# Side-chain swaps in a minibinder for a LytTR family regulator

The target is a LytTR family transcriptional regulator from Murimonas intestini.

Target sequence, possibly a single domain: MKVFVKENEKIREMEVVIRCSRMEPGINKLVNHIRQFSIQLPVWKDGEQYQIPLYQVYYLETVDGKTYVYTASDIYSSRETTAALEKQLEGSSLIRISRSCLLNLSCLKCVAPLGNHRLMATLKNGEKLIVGRTYIEPLKQRLK

Starting minibinder: EKYLEEILKILAEVKDEASEELAEALAEMADNPESQEANEKFWEAAKKFFEKHPEMADQLEDLLEKFLRRRRRRRYRRRRRRRRRRQ

All structures and effects here come from computation, not experiment.

1. Binder Trp43 rests on target Leu114, Met120, Lys128 and Ile130, while Lys66 touches target Val63, and Arg73 and Arg80 form salt bridges with target Glu61 and Asp46. What do valine in place of Trp43, arginine in place of Lys66, alanine in place of Arg73 and aspartate in place of Arg80 do to predicted binding? They impair it severely. No reliable bound arrangement emerges, perhaps because a large ring and two salt bridges vanish together.

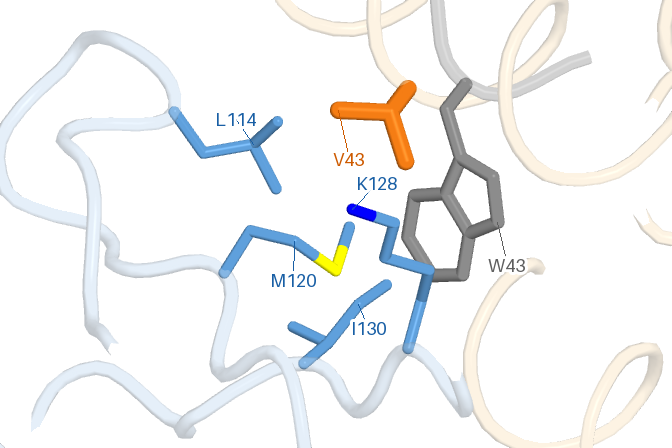
Valine in place of Trp43, with the old side chain gray, the new one orange, and target Leu114, Met120, Lys128 and Ile130 blue. Here and below, any dashes link polar atoms that lie close in one sampled model; the discussion ignores those that don't recur across predictions.

2. Binder Arg73 also contacts target Tyr68, Tyr70 and Ile75; Tyr76 meets target Asp74 and Ile75; Arg83 has no steady partner. Is predicted binding raised, lowered or preserved by lysine in place of Arg73, histidine in place of Tyr76, leucine in place of Arg80 and serine in place of Arg83? It is lowered. Lys73 keeps only target Tyr68, and His76 hydrogen-bonds to target Glu127, which may not repay the salt bridges lost at 73 and 80.

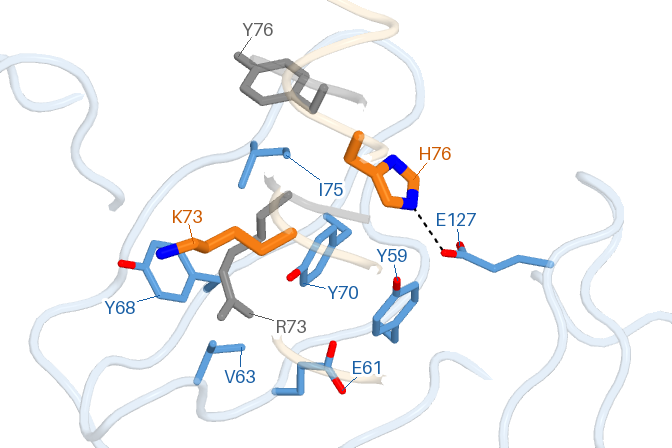
Lysine in place of Arg73 and histidine in place of Tyr76, with target Tyr68, Tyr70, Ile75 and Glu127.

3. Binder Glu6 and Ile10 make no lasting target contact. Is a variant with lysine in place of Glu6, leucine in place of Ile10, alanine in place of Arg73 and tryptophan in place of Tyr76 predicted to bind worse than the incumbent, still the starting design? Yes, it is worse. The binder shifts, with Ala73 against target Val63 and Tyr68 and Trp76 against target Ile75. Lost polar contacts at both positions may contribute.

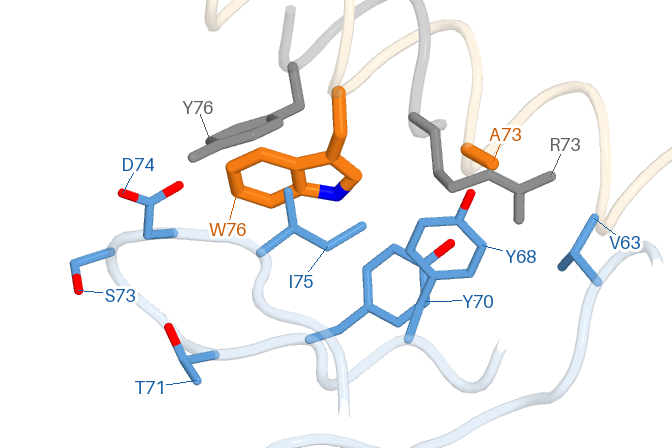
Tryptophan in place of Tyr76 and alanine in place of Arg73, with target Val63, Tyr68, Asp74 and Ile75.

4. Binder Phe50 lies against target Leu114, Gly115 and Arg118; Glu51 grazes target Gly115; binder Glu61 pairs with target Arg118 and touches Ile130. How do asparagine in place of Phe50, alanine in place of Glu51, phenylalanine in place of Glu61 and lysine in place of Arg73 affect predicted binding? They improve it, and all four carry forward. In a shifted pose, Asn50 hydrogen-bonds to the target's Leu114 backbone, Phe61 covers target Arg118 and Ile130, and Lys73 meets target Val63, Tyr68 and Ile75. Binder Arg69 gains hydrogen bonds to target Thr62 and Ser100. These bonds may help, but no swap earns individual credit.

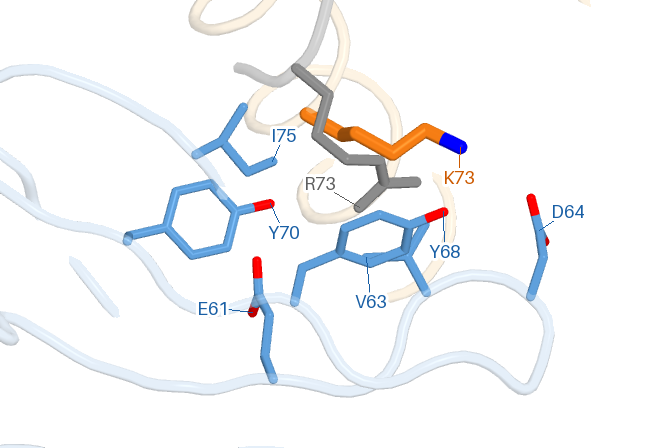
Lysine in place of Arg73, with target Glu61, Val63, Tyr68, Tyr70 and Ile75.

5. Binder Trp43 and Lys47 share target Leu114. Do glutamate in place of Trp43 and phenylalanine in place of Lys47 raise, lower or preserve modelled binding? They lower it sharply. Glu43 pairs with target Lys128 and touches Met120 but loses Leu114 and Ile130; Phe47 spans target Pro113 to Gly115. A salt bridge is probably poor compensation for tryptophan's broad nonpolar cover.

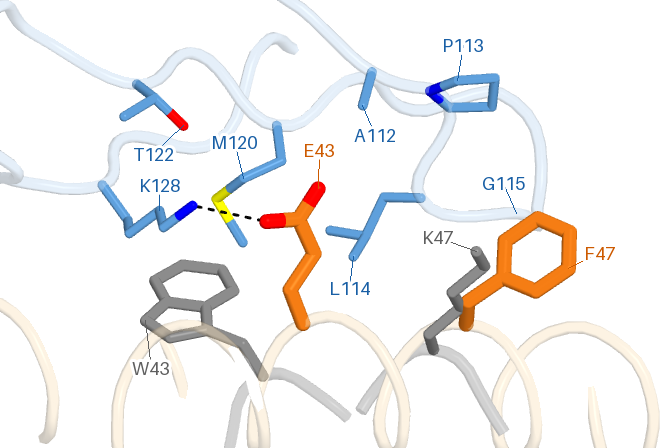
Glutamate in place of Trp43 and phenylalanine in place of Lys47, with target Pro113, Leu114, Met120 and Lys128.

6. Binder Asp58 hydrogen-bonds to target Asn116 and bridges Arg118 and Arg133, while binder Arg83 bonds to the target's Ser73 backbone. With serine in place of Asp58 and methionine in place of Arg83, is predicted binding worse than the incumbent's? Yes, far worse. Ser58 only brushes the target, and Met83 has no steady partner. Binder Asp62 picks up target Arg118, but apparently cannot replace what is lost.

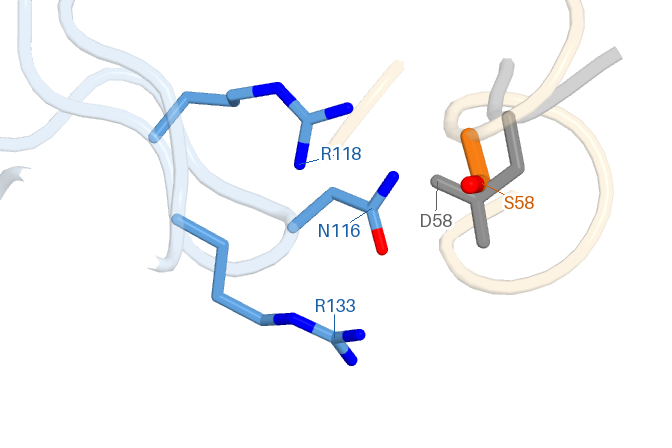
Serine in place of Asp58, with target Asn116, Arg118 and Arg133.

7. Binder Arg72 lies along target Tyr59 and Leu129 and pairs with target Glu61. What happens to predicted binding with glutamine in place of Arg72 and phenylalanine in place of Lys47? It is greatly impaired, and no dependable pose is found. Losing the charge at 72 is a plausible cause, though Phe47 also appears in variant 5.

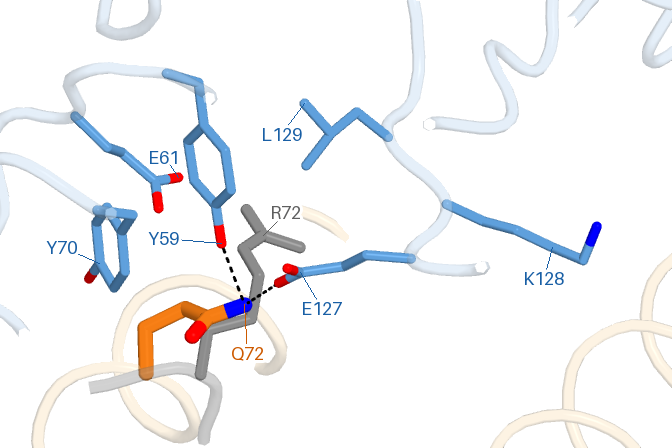
Glutamine in place of Arg72, with target Tyr59, Glu61 and Leu129.

8. Binder Asp58 holds two target arginines, whereas Glu65 skims target Ser100 and Ile130. Does computed binding rise, fall or hold with glutamate in place of Asp58 and glutamine in place of Glu65? It falls steeply. Gln65 settles on target Ile130, and Glu58 keeps target Asn116 and Arg118 but loses Arg133. This suggests that length matters at 58 as well as charge.

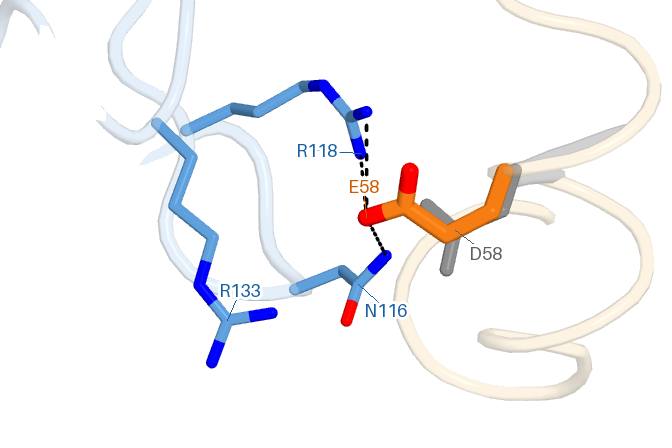
Glutamate in place of Asp58, with target Asn116, Arg118 and Arg133.

9. Binder Lys47 touches target Leu114, and Arg70 pairs with target Asp64. Is the variant with arginine in place of Lys47 and lysine in place of Arg70 expected to bind worse than the incumbent? Yes, it is worse. Both interactions survive and others appear, so the contacts do not explain the result.

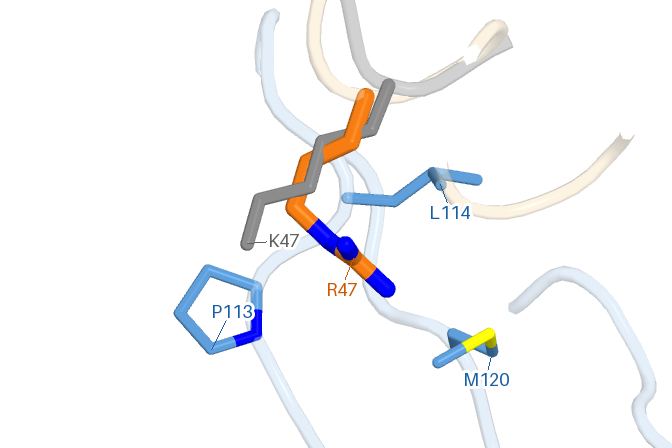
Arginine in place of Lys47, with target Pro113, Leu114 and Met120.

10. Binder Trp43 covers the patch around target Met120, and Arg72 bridges to target Glu61. How does predicted binding respond to glutamine in place of Trp43 and tyrosine in place of Arg72? It is badly impaired, leaving no trustworthy pose. Lost nonpolar bulk, lost charge or both could be responsible.

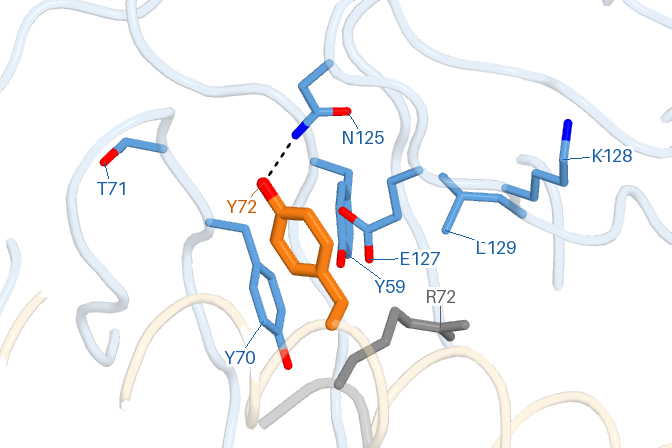
Tyrosine in place of Arg72, with target Tyr59, Tyr70, Glu127 and Leu129.

11. Binder Arg69 contacts target Glu61, Thr62 and Ser100; Trp43 and Lys47 meet target Leu114; Phe61 covers target Arg118 and Ile130. Do phenylalanine in place of Trp43, alanine in place of Lys47 and glutamate in place of both Phe61 and Arg69 raise, lower or preserve predicted binding? They lower it greatly. The pose shifts, although Phe43 and Ala47 keep their partners. Binder Glu61 pairs with target Arg118 but leaves Ile130, and Glu69 sits near target Glu61, where repulsion may contribute.

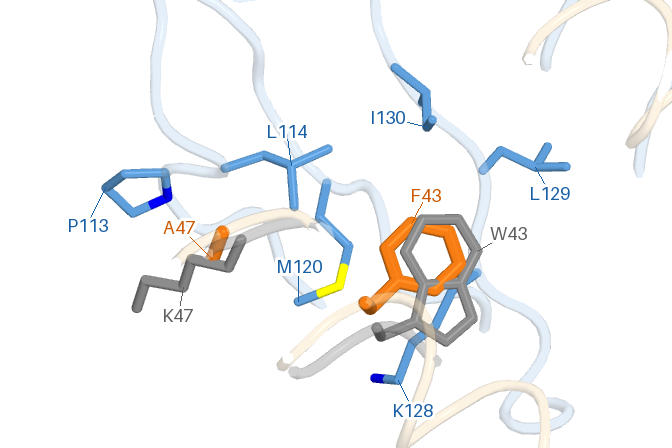
Phenylalanine in place of Trp43 and alanine in place of Lys47, with target Leu114, Met120, Lys128 and Ile130.

12. Binder Arg69 and Arg72 meet target Glu61, Lys73 lies on target Tyr68, and Arg75 pairs with target Glu127. Is modelled binding worse with leucine in place of Arg69, glutamate in place of Arg72, methionine in place of Lys73 and asparagine in place of Arg75? Yes, much worse. The binder cannot be placed with confidence, plausibly because this stretch loses its positive charge opposite acidic target residues.

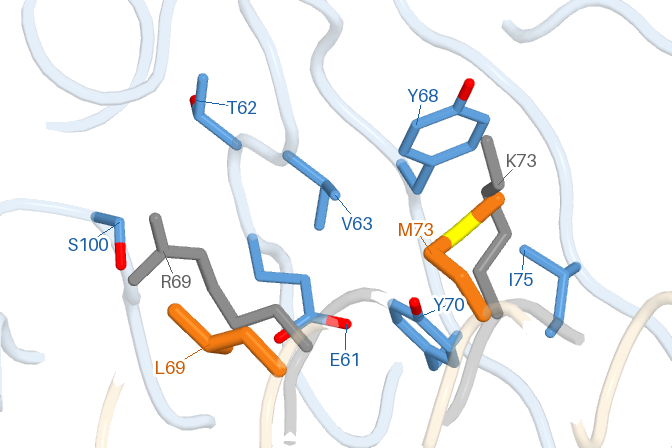
Leucine in place of Arg69 and methionine in place of Lys73, with target Glu61, Val63, Tyr68 and Ser100.

13. Binder Ala57 grazes target Asn116; Lys73 and, faintly, Arg77 touch target Tyr68 and Ile75; Arg80 pairs with target Asp74. What do leucine in place of Ala57, tyrosine in place of Lys73, valine in place of Arg77 and aspartate in place of Arg80 do to predicted binding? They impair it. Leu57 reaches target Leu114, and Asp80 bridges to target Lys45 while approaching the like-charged Asp74. Binder positions 50 and 73 lose hydrogen bonds, which may explain the decline.

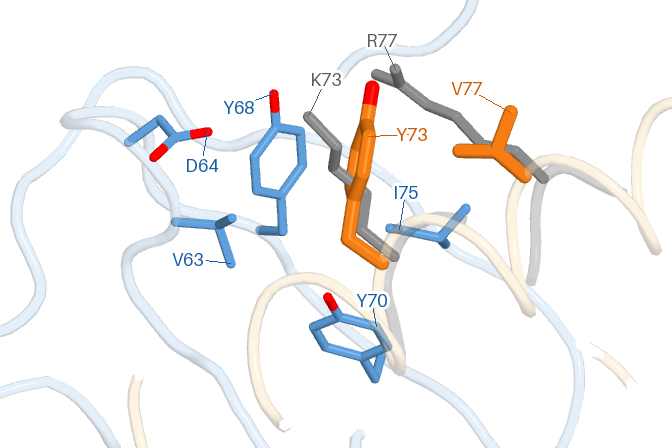
Tyrosine in place of Lys73 and valine in place of Arg77, with target Val63, Tyr68, Tyr70 and Ile75.

14. Binder Ala46 scarcely reaches target Leu114, while Tyr76 rests on target Tyr70 and Ile75 and hydrogen-bonds to Glu127. Do leucine in place of Ala46 and alanine in place of Tyr76 raise, lower or preserve predicted binding? They raise it, and both join the incumbent. Leu46 presses against target Leu114, and Ala76 still touches target Tyr70 and Ile75. Fuller nonpolar packing may outweigh the lost hydrogen bond, though neither swap is tested alone.

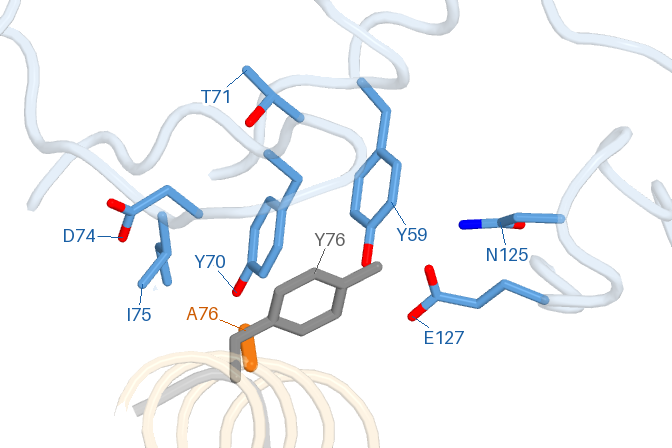
Alanine in place of Tyr76, with target Tyr70, Ile75 and Glu127.

15. Binder Ala30 and Ala51 lack steady partners, Pro54's backbone bonds to target Asn116, and Phe61 covers target Arg118 and Ile130. Is a variant with leucine in place of Ala30, aspartate in place of both Ala51 and Pro54, and glutamate in place of Phe61 predicted to bind worse than the incumbent? Yes, it is worse. Asp51 bonds to target Asn116 and Asp54 bridges target Arg118 and Arg133, but binder Glu61 makes only glancing contact and Asp58 loses its hydrogen bond. The added acids may not offset these losses.

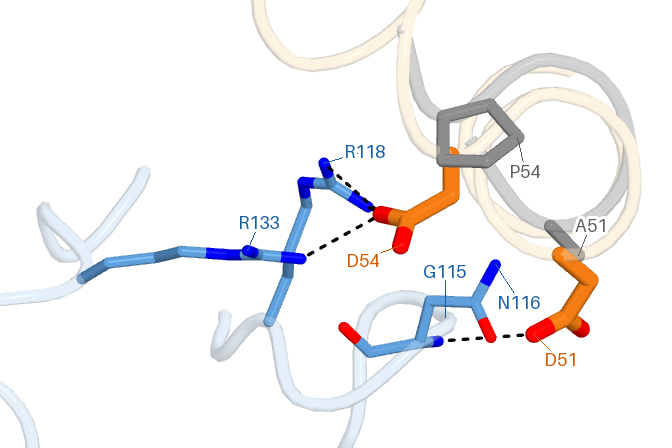
Aspartate in place of Pro54 and Ala51, with target Asn116, Arg118 and Arg133.

16. Binder Trp43 and Phe61 share target Ile130, Arg69 bonds to target Thr62 and Ser100, and Arg86 has no regular partner. Does predicted binding rise, fall or hold with phenylalanine in place of Trp43, glutamate in place of both Phe61 and Arg69, and asparagine in place of Arg86? It falls. Phe43 keeps tryptophan's partners, but binder Glu61 trades packing for a bridge to target Arg118, and Glu69 faces target Glu61. Either glutamate might be costly.

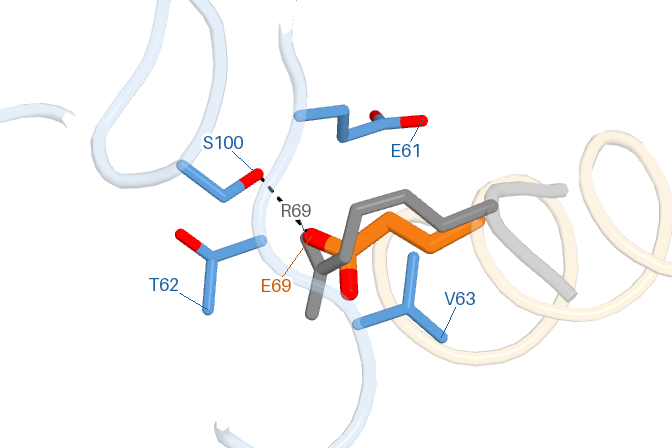
Glutamate in place of Arg69, with target Glu61, Thr62, Val63 and Ser100.

17. Binder Arg80 touches target Lys45, pairs with Asp74 and bonds to the Ile75 backbone. How is predicted binding affected by glutamate in place of each of Phe61, Arg69 and Arg80, plus phenylalanine in place of Trp43? It is about the same, so the incumbent stays. Glu80 bridges to target Lys45 despite nearby Asp74. Comparison with variant 16 suggests that this swap, or keeping Arg86, offsets the three shared swaps, so an acid at 69 is not always prohibitive.

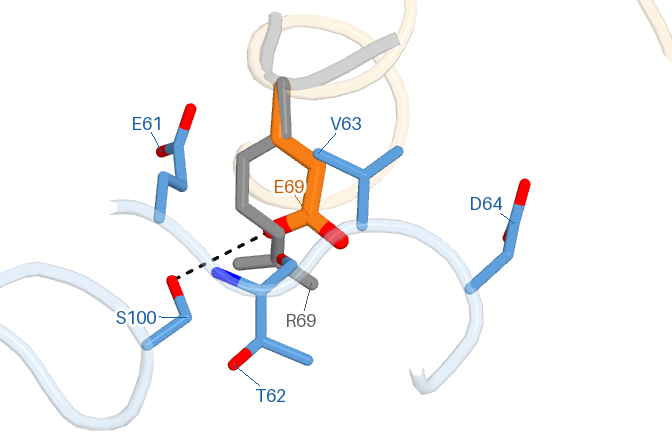
Glutamate in place of Arg69, with target Glu61, Val63, Asp64 and Ser100.

The best design overall is variant 14, which also carries the swaps of variant 4: EKYLEEILKILAEVKDEASEELAEALAEMADNPESQEANEKFWEALKKFNAKHPEMADQLFDLLEKFLRRRRKRRARRRRRRRRRRQ

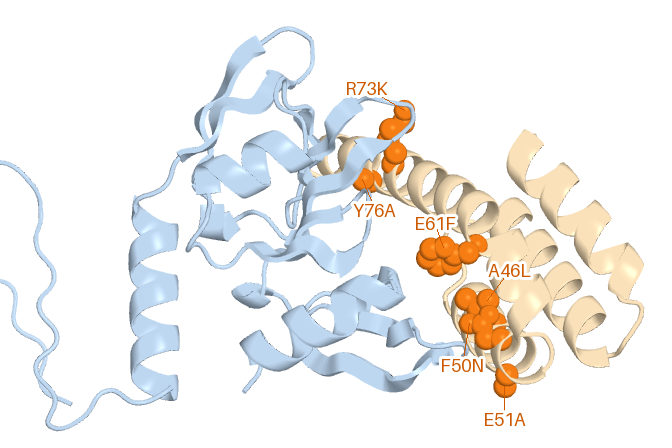
The final complex, with the target pale blue, the binder pale orange and side chains that differ from the start as orange spheres.

What does this target want? Since swaps always come in groups, each preference is an inference. On the binder's third helix, the predictions favor an aromatic ring at 43 over target Leu114, Met120, Lys128 and Ile130, a leucine at 46, and a hydrogen-bonding asparagine at 50. On the fourth, they favor a short acid at 58 reaching target Arg118 and Arg133, and phenylalanine at 61. They also favor basic residues at 69, 70, 72 and 73, facing the region around target Glu61 and Asp64. Position 76 can be small, and 80 can find a partner with either charge.

The predictions argue against small or polar residues at 43, neutralizing or lengthening Asp58, and removing the charge of Arg72. Even swaps that conserve charge or add salt bridges can weaken modelled binding.